The target is the BRCT domain of DNA ligase from Rhodococcus jostii.

Target sequence: SIPRNLEGLSIVVTGSLETFSRDQAKEAILIRGGKAAGSVSKKTAFVVVGESPGSKHDKAVELGVPVLDEDGFRRLLEGGPDAVAESGV

Starting nanobody, numbered sequentially along its chain: EVQLVESGGGVVQPGRSLRLSCAASGFELEYGFMHWVRQAPGKGLEWIGNILNIGYTHYNPSLKSLVTISRDDSTNTLYLQMNSLRAEDTAIYYCARASYYYTRGGPSLEYWGKGTLVTVSS

A model of the two together, with the target as the first chain:
């Protein structure tokens, strides 16, 4: 079964992803216990940014919300927040 | 101007606990993506953990049982609690604010404090 490693996390996907449709990305988040939110807020855990992300990316930077590319999104789905938390220092 | 100032380091005996502080100015911590990192003598940088804007914490698995990161938004101060200290925990400890831009190797640490030295010695 798919682990619920995103339980309670609000995630915004913006722009166009290469290998996920909008519905596929939303479903991937939901089946793991997360919430696929439509807008960025202080309660947003991650913003996933594809091509042409628009104002939601700018809002994420303003509010200090971590921004992931599509590769980061895959890591998030596979291993939860821990998989994307460590800095590459 | 963003500034981060660590404090609370010093000489401690093995087995003891120590809490480090990181005073932030130029931004509000609740809107920051904050990390702790350390560098032991002669070693590279080692990531300790982070605290997200929403308050969730994540830790280096090798240190997870020994450390706790917390934040006091009213004083704009980030904390690192370290327990059961060992000689190998001797290091300069830094707080850092991550970039909010894309990165293939995980978050990029954009602003750093000067660090605070912790020496664990008998």
């Amino acid at each position: 079964s798919i682990p619920r490693n995103l339980e309670g996390l609000s995630i915004v996907v913006t722009g166009s992803l290469e290998t996920f449709s909008r519905d596929q990305a939303k479903e991937a988040i939901l089946i793991r216990g997360g919430k696929a939110a439509g807008s960025v807020s202080k309660k947003t855990a991650f913003v996933v940014v594809g091509e042409s992300p628009g104002s939601k990316h700018d809002k994420a930077v303003e509010l200090g919300v971590p921004v992931l590319d599509e590769d980061g999104f895959r890591r998030l789905l596979e291993g939860g927040p821990d998989a994307v938390a460590e800095s590459g220092v | 101007e963003v500034q981060l100032v660590e404090s609370g380091g010093g000489v401690v005996q093995p087995g003891r606990s120590l809490r480090l502080s990181c005073a932030a100015s130029g931004f509000e911590l609740e809107y920051g993506f904050m990390h702790w990192v350390r560098q032991a003598p002669g070693k590279g940088l080692e990531w300790i953990g982070n605290i997200l804007n929403i308050g969730y914490t994540h830790y280096n698995p090798s240190l997870k049982s020994l450390v706790t990161i917390s934040r006091d938004d009213s004083t704009n101060t980030l904390y690192l609690q370290m327990n059961s200290l060992r000689a190998e925990d001797t290091a300069i400890y830094y707080c850092a604010r991550a970039s909010y831009y894309y990165t293939r190797g995980g978050p990029s640490l954009e602003y750093w404090g000067k660090g605070t030295l912790v020496t664990v010695s008998s």

All structures and outcomes here come from comparing computer predictions, and none has been measured.

## Mutant 1: positions 54 and 58

The swaps p.Ile54Tyr and p.His58Arg both fall in the binder's CDR2. Ile54 rests against target Lys43 and Ala45, while His58 lies on target Pro81, Asp82 and Ala85.

Predicted binding is greatly reduced, so the starting design stays. The mutant cannot be placed reliably on the target, which leaves no new contacts to read. Either larger side chain might crowd its site, but their effects cannot be separated.

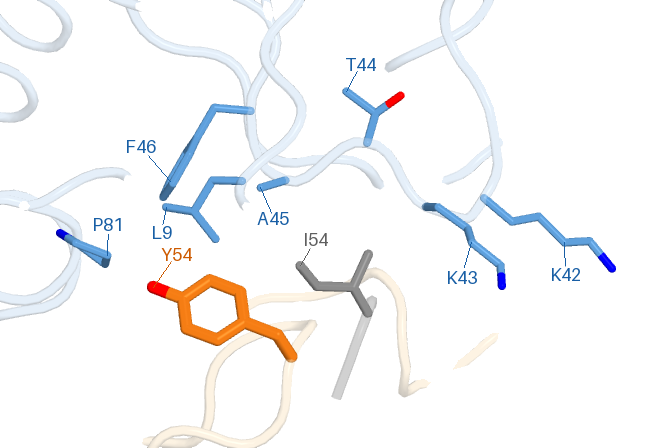
The p.Ile54Tyr swap near target Lys43, Ala45 and Phe46, with the old side chain gray, the new one orange and target residues blue. Throughout, dashed lines are the polar contacts of just the one model drawn; the discussion ignores those that don't recur across predictions.

## Mutant 2: position 53

Also in CDR2, p.Asn53Arg replaces an asparagine that hydrogen-bonds to the backbone of target Lys42 and Thr44.

This mutant is predicted to bind much worse than the starting design and is dropped. No dependable binding geometry emerges. A short amide can sit close to a backbone, where a long, charged arginine probably lacks room and may be repelled by the target's nearby lysines.

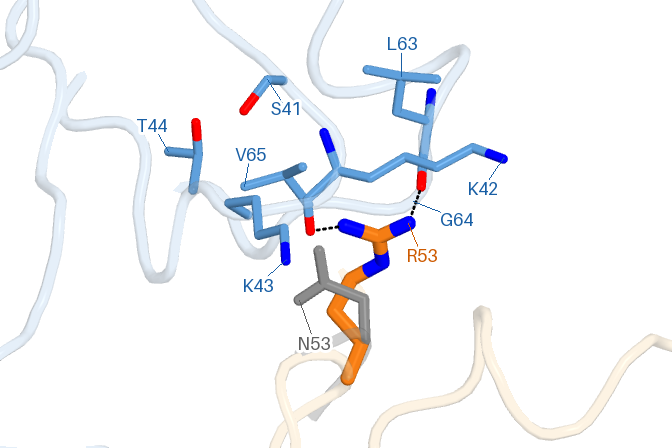
The p.Asn53Arg swap beside target Lys42, Lys43 and Thr44.

## Mutant 3: positions 54 and 100

Here p.Ile54Phe alters the CDR2 contact with target Lys43 and Ala45, and p.Tyr100Asp removes a CDR3 ring that leans on target Val61.

The pair is expected to hurt binding and is not kept. The modelled complex is too uncertain to interpret. A carboxylate would be a poor partner for valine, and phenylalanine may fit less well than isoleucine, but either swap could be responsible.

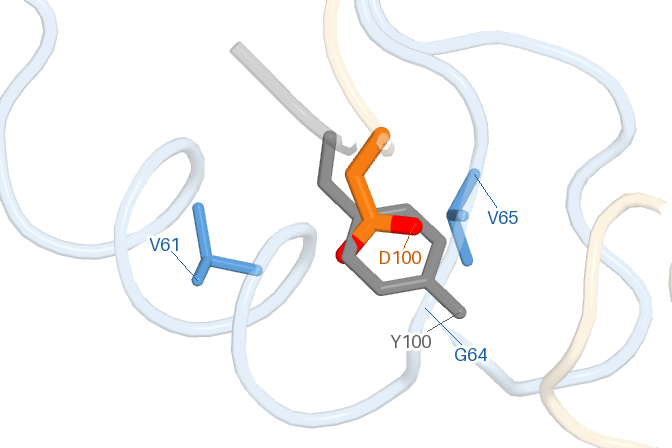
The p.Tyr100Asp swap with target Val61, Gly64 and Val65.

## Mutant 4: position 107

In CDR3, p.Pro107Tyr replaces a proline that lies along target Ala85, Glu86 and Ser87 and hydrogen-bonds through its backbone to that serine.

The swap is predicted to strengthen binding greatly, making this the best design so far. Tyr107 keeps the bond to target Ser87, nestles against Pro66, Val84 and Ala85, and hydrogen-bonds to the Val84 backbone. Its main chain also pairs with those of target Glu86 and Gly88. Elsewhere, binder Tyr101 gains a hydrogen bond to target His57, while binder Asn53 and Arg104 lose bonds to target Lys42 and Arg75, respectively.

The ring probably fills a nonpolar hollow. Replacing proline also supplies a backbone NH, which may help CDR3 pair with the target's tail.

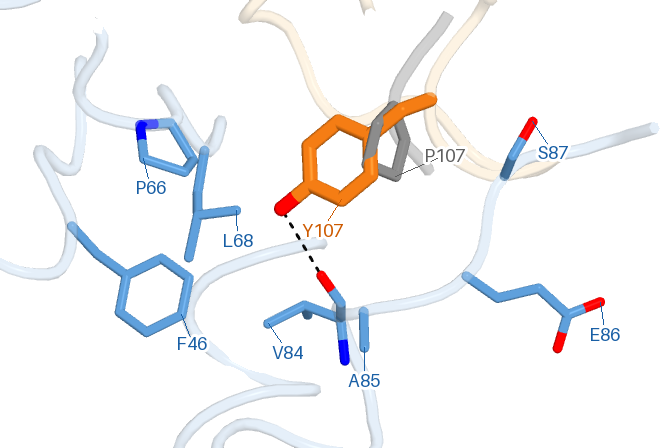
The p.Pro107Tyr swap among target Pro66, Val84, Ala85 and Glu86.

## Mutant 5: position 100

With Tyr107 in place, p.Tyr100Pro changes a CDR3 residue that now touches target Val61 and Gly64 and shares a main-chain hydrogen bond with target Val67.

Predicted binding is much improved, and Pro100 joins the best design so far. It preserves both the Val61 contact and the Val67 bond. Binder Tyr101 now reaches target Val61 too, and binder Asn53 regains its bond to target Lys42. The large ring at 100 thus appears dispensable, and proline's restricted backbone may hold the loop in a shape suited to binding.

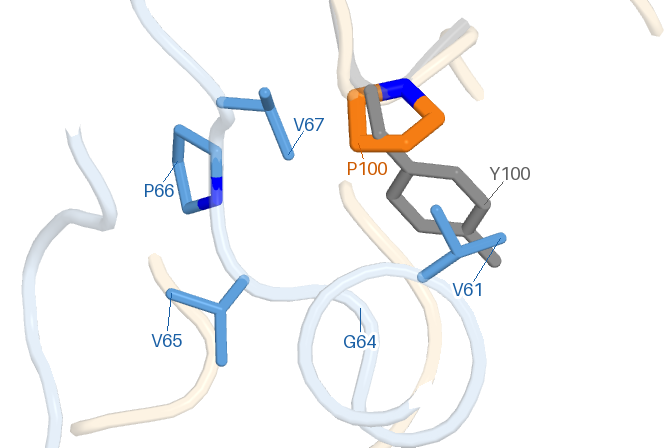
The p.Tyr100Pro swap next to target Val61, Gly64 and Val67.

## Mutant 6: positions 107 and 109

This mutant combines p.Tyr107Ser and p.Leu109Tyr in CDR3. Tyr107 sits against target Pro66, Val84 and Ala85, and Leu109 against target Ser87 and Val89.

Together they are expected to reduce affinity sharply, and neither is carried forward. Ser107 retains only its backbone bond to target Ser87, whereas Tyr109 keeps leucine's partners and adds a hydrogen bond to the same serine. Losing the ring at 107 is the likelier cause, although the pairing prevents a firm assignment.

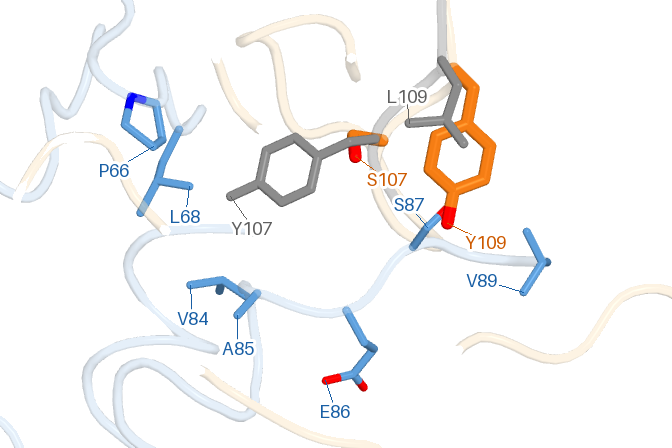
The p.Tyr107Ser and p.Leu109Tyr swaps with target Pro66, Val84, Ser87 and Val89.

## Mutant 7: position 107

On its own, p.Tyr107Lys puts a flexible, positive side chain where the ring meets target Pro66, Val84 and Ala85.

The mutant is predicted to bind far worse than the best design so far, so tyrosine stays. Its position on the target is unresolved. Lysine presumably cannot reproduce a broad, flat contact, and its charge would be costly to bury among nonpolar residues.

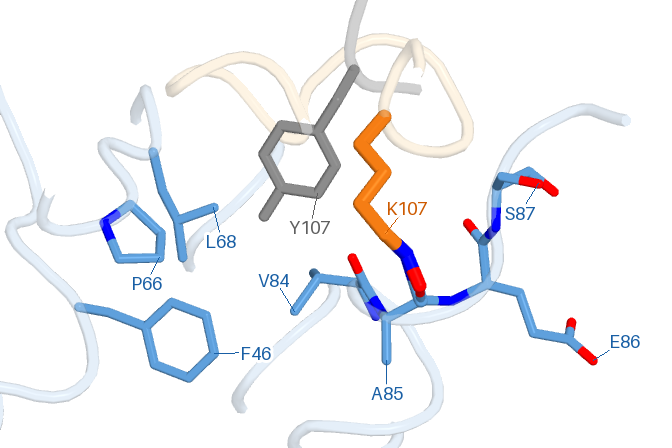
The p.Tyr107Lys swap near target Phe46, Pro66, Leu68 and Val84.

## Mutant 8: position 107

With p.Tyr107Asp, a short, negative side chain replaces the same ring beside target Pro66, Val84 and Ala85.

Predicted binding is again heavily reduced, and the swap is discarded. There is no trustworthy arrangement to inspect. Since both charges fare poorly, the site seems to need nonpolar surface more than an electrostatic partner.

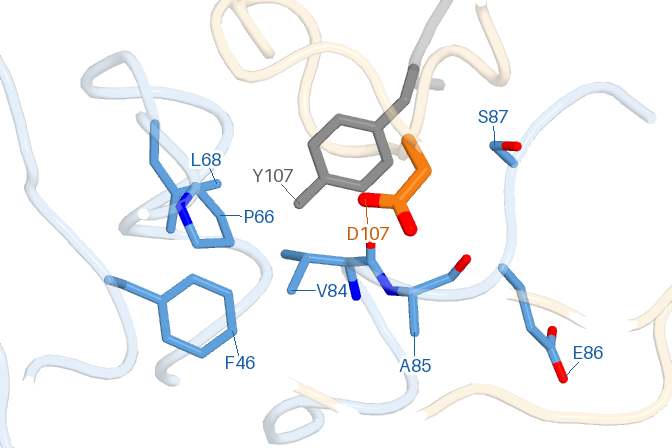
The p.Tyr107Asp swap near target Pro66, Val84 and Glu86.

## Mutant 9: positions 30 and 33

In CDR1, p.Glu30Asp shortens an acid that forms a salt bridge with target Lys42, and p.Phe33Ile replaces a ring resting on target Pro66.

The pair is expected to enhance affinity, and both swaps enter the best design so far. Asp30 keeps the salt bridge and adds a hydrogen bond from its backbone to that lysine, while Ile33 still meets the proline. Binder Leu52 now touches target Pro66 as well, though binder Asn53 loses its bond to target Lys42. Smaller side chains may let the loops settle closer, but neither swap can be credited alone.

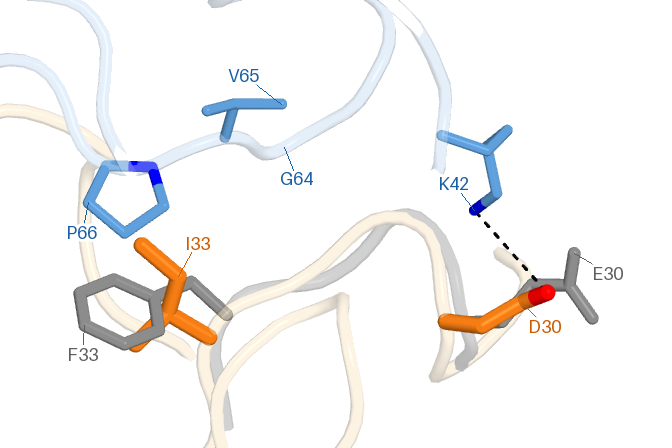
The p.Glu30Asp and p.Phe33Ile swaps with target Lys42 and Pro66.

## Mutant 10: position 58

The CDR2 swap p.His58Tyr enlarges the ring lying across target Pro81, Asp82 and Ala85.

Predicted binding is essentially unchanged, so histidine remains. Tyr58 covers the same residues, and binder Ile54 picks up a contact with target Thr44. This patch apparently has no special need for histidine's ring nitrogens.

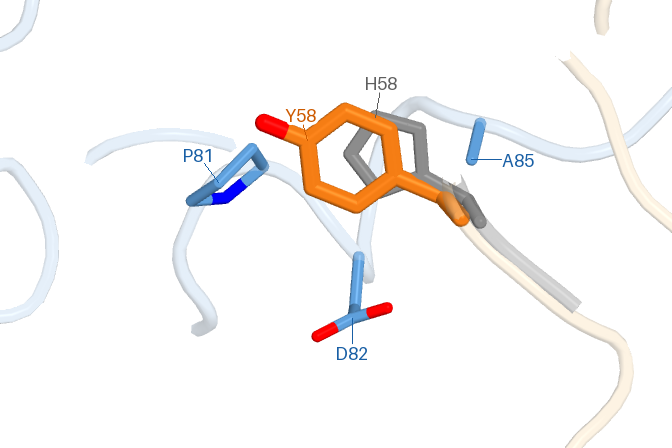
The p.His58Tyr swap against target Pro81, Asp82 and Ala85.

## Mutant 11: positions 58 and 101

Here p.His58Leu changes that same contact with target Pro81, Asp82 and Ala85. It comes with p.Tyr101His in CDR3, where tyrosine hydrogen-bonds to target His57 and touches His57, Val61 and Val67.

The mutant is predicted to bind about as well as the best design so far and is not adopted. Leu58 keeps histidine's partners, suggesting that aromaticity is optional there. His101 retains the bond to target His57 and the Val67 contact, which may be enough, although opposing effects of the swaps could also cancel.

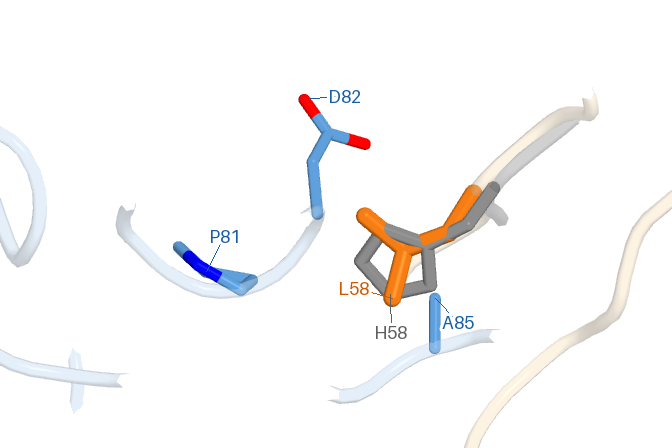
The p.His58Leu swap against target Pro81, Asp82 and Ala85.

## Mutant 12: position 107

The swap p.Tyr107Phe removes only a hydroxyl. In the best design so far, Tyr107 touches target Ala85 and Ser87, and its hydrogen bonds, to target Glu86 and Ser87, come from its backbone.

Expected affinity hardly moves, and tyrosine is retained. Phe107 preserves these interactions and also reaches target Pro66. This clean comparison suggests that the ring supplies the benefit and the hydroxyl adds little.

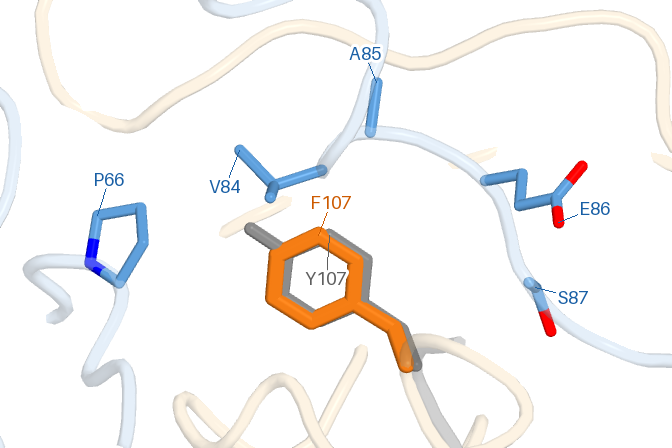
The p.Tyr107Phe swap beside target Pro66, Ala85 and Ser87.

## Mutant 13: position 32

In CDR1, p.Gly32Tyr adds a large side chain where glycine only grazes target Gly64.

The swap is expected neither to help nor to hurt appreciably, and Gly32 stays. Tyr32 finds no lasting partner on the target, while binder Asn53 trades a contact with target Val65 for a bond to the Leu63 backbone. The added ring probably lies outside the interface.

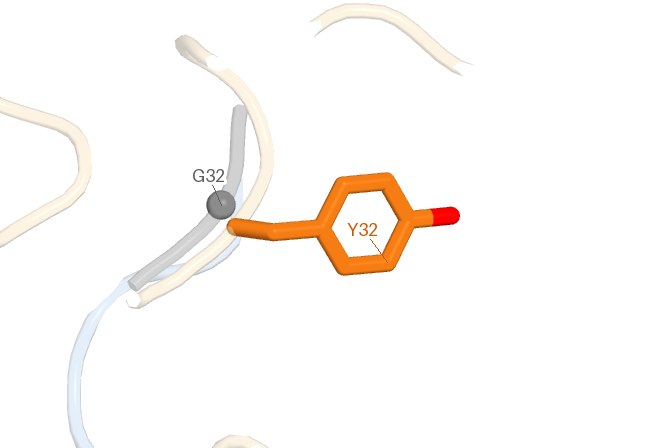
The p.Gly32Tyr swap, with no target residue near enough to be drawn.

## Mutant 14: position 106

In CDR3, p.Gly106Leu replaces another glycine, this one in light contact with target Glu86 and Gly88.

It is predicted to weaken binding severely and is left behind. Leu106 does settle against target Gly88, but binder Gly105 loses its main-chain bond to that residue, and binder Tyr107 loses its hold on target Ser87. Glycine likely permits a turn or close approach that its neighbours depend on, so a residue with little contact can still matter.

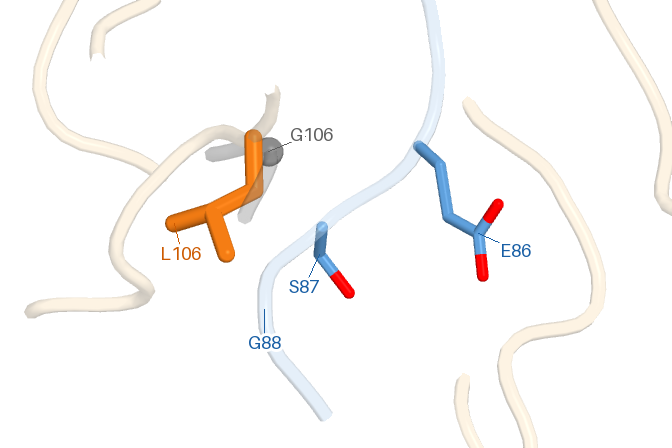
The p.Gly106Leu swap along target Glu86, Ser87 and Gly88.

## Mutant 15: positions 101 and 102

The swaps p.Tyr101Lys and p.Tyr102Thr replace adjacent CDR3 rings. Tyr101 engages target His57, Val61 and Val67. Tyr102 lies against target Leu68, Val84 and Ala85, hydrogen-bonds to the Ala83 backbone and pairs its main chain with Val67.

A large drop in predicted binding follows, so both tyrosines stay. Lys101 merely brushes target His57, and Thr102 only skims His57 and Val61. Binder Leu45, Trp47 and Asn50 also lose contacts with the target's tail. The rings probably help seat the whole binder, though their separate shares are unknown.

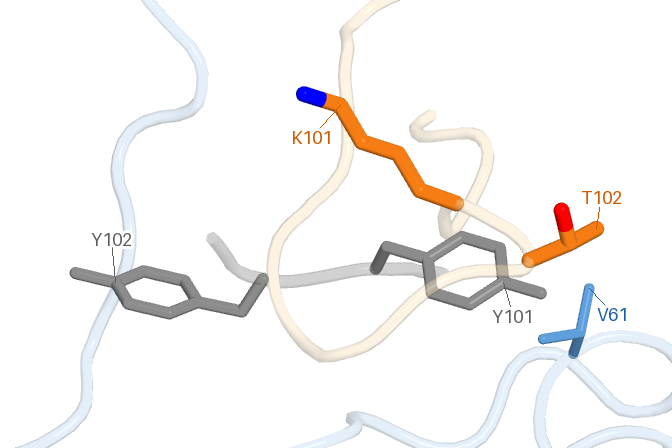
The p.Tyr101Lys and p.Tyr102Thr swaps near target Val61, with the previous binder superimposed on the new pose.

## Mutant 16: position 107

With p.Tyr107Arg, a long side chain with a flat, charged tip replaces the ring beside target Ala85 and Ser87.

This mutant is predicted to bind much worse and is set aside. Arg107 touches target Pro66 and keeps the backbone bond to Ser87, but binder Trp47, Leu52 and Asn53 lose contact with target Ala85, Pro66 and Gly64, respectively. Accommodating the charge may disturb the surrounding interface.

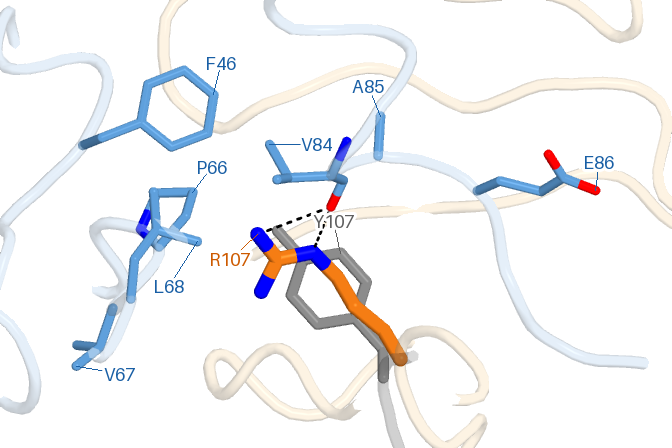
The p.Tyr107Arg swap among target Phe46, Pro66, Leu68 and Ala85.

## Mutant 17: positions 58 and 107

This mutant joins p.His58Asn, at the CDR2 contact with target Pro81, Asp82 and Ala85, to p.Tyr107Ser, at the CDR3 contact with target Ala85 and Ser87.

The combination is expected to reduce affinity greatly, and neither swap is kept. Asn58 reaches only target Asp82, and Ser107 scarcely meets target Ser87 and Gly88. Both small polar residues give up contact surface. The other mutants at 107 point to the missing ring, but Asn58 may contribute.

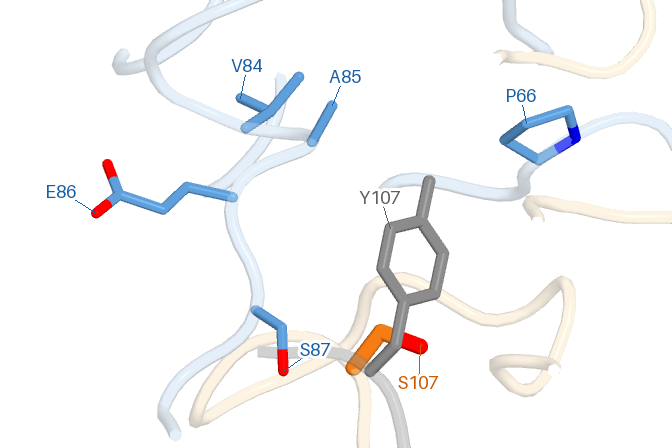
The p.Tyr107Ser swap with target Pro66, Ala85 and Ser87.

## What this target wants from a binder

The best design overall is mutant 9, which carries p.Glu30Asp, p.Phe33Ile, p.Tyr100Pro and p.Pro107Tyr and is predicted to bind far better than the start.

Final sequence: EVQLVESGGGVVQPGRSLRLSCAASGFELDYGIMHWVRQAPGKGLEWIGNILNIGYTHYNPSLKSLVTISRDDSTNTLYLQMNSLRAEDTAIYYCARASPYYTRGGYSLEYWGKGTLVTVSS

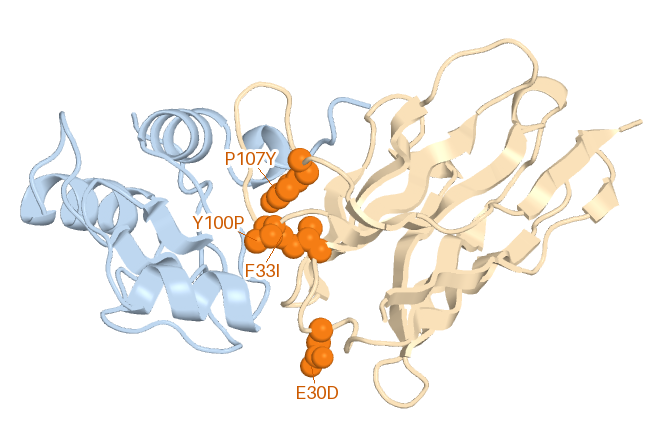
The final complex, with the target pale blue, the binder pale orange and side chains that differ from the start as orange spheres.

The predictions favor a CDR3 that pairs its backbone with target Val67 and the tail from Glu86 to Gly88, while covering nearby nonpolar surface. On the binder, that means proline at 100, glycine at 106 and an uncharged aromatic ring, tyrosine or phenylalanine, at 107. Rings at 101 and 102 also appear useful, with histidine tolerated at 101 in a paired swap.

Around this core, the favored design has Asp30 facing target Lys42 and Ile33 on target Pro66, a benefit seen only jointly, plus a compact Asn53. Binder position 58 accepts histidine, tyrosine or leucine, each able to span target Pro81, Asp82 and Ala85. Framework residues Val37, Leu45, Trp47 and Trp112 cradle the target's tail, although no mutant tests them.

The predictions argue against charge or proline at binder position 107, bulk at 106, arginine at 53 and removing the rings at 101 and 102 together. Serine at 107, aspartate at 100 and aromatic rings at 54 also look unfavorable, with less certainty because each appears only alongside another swap.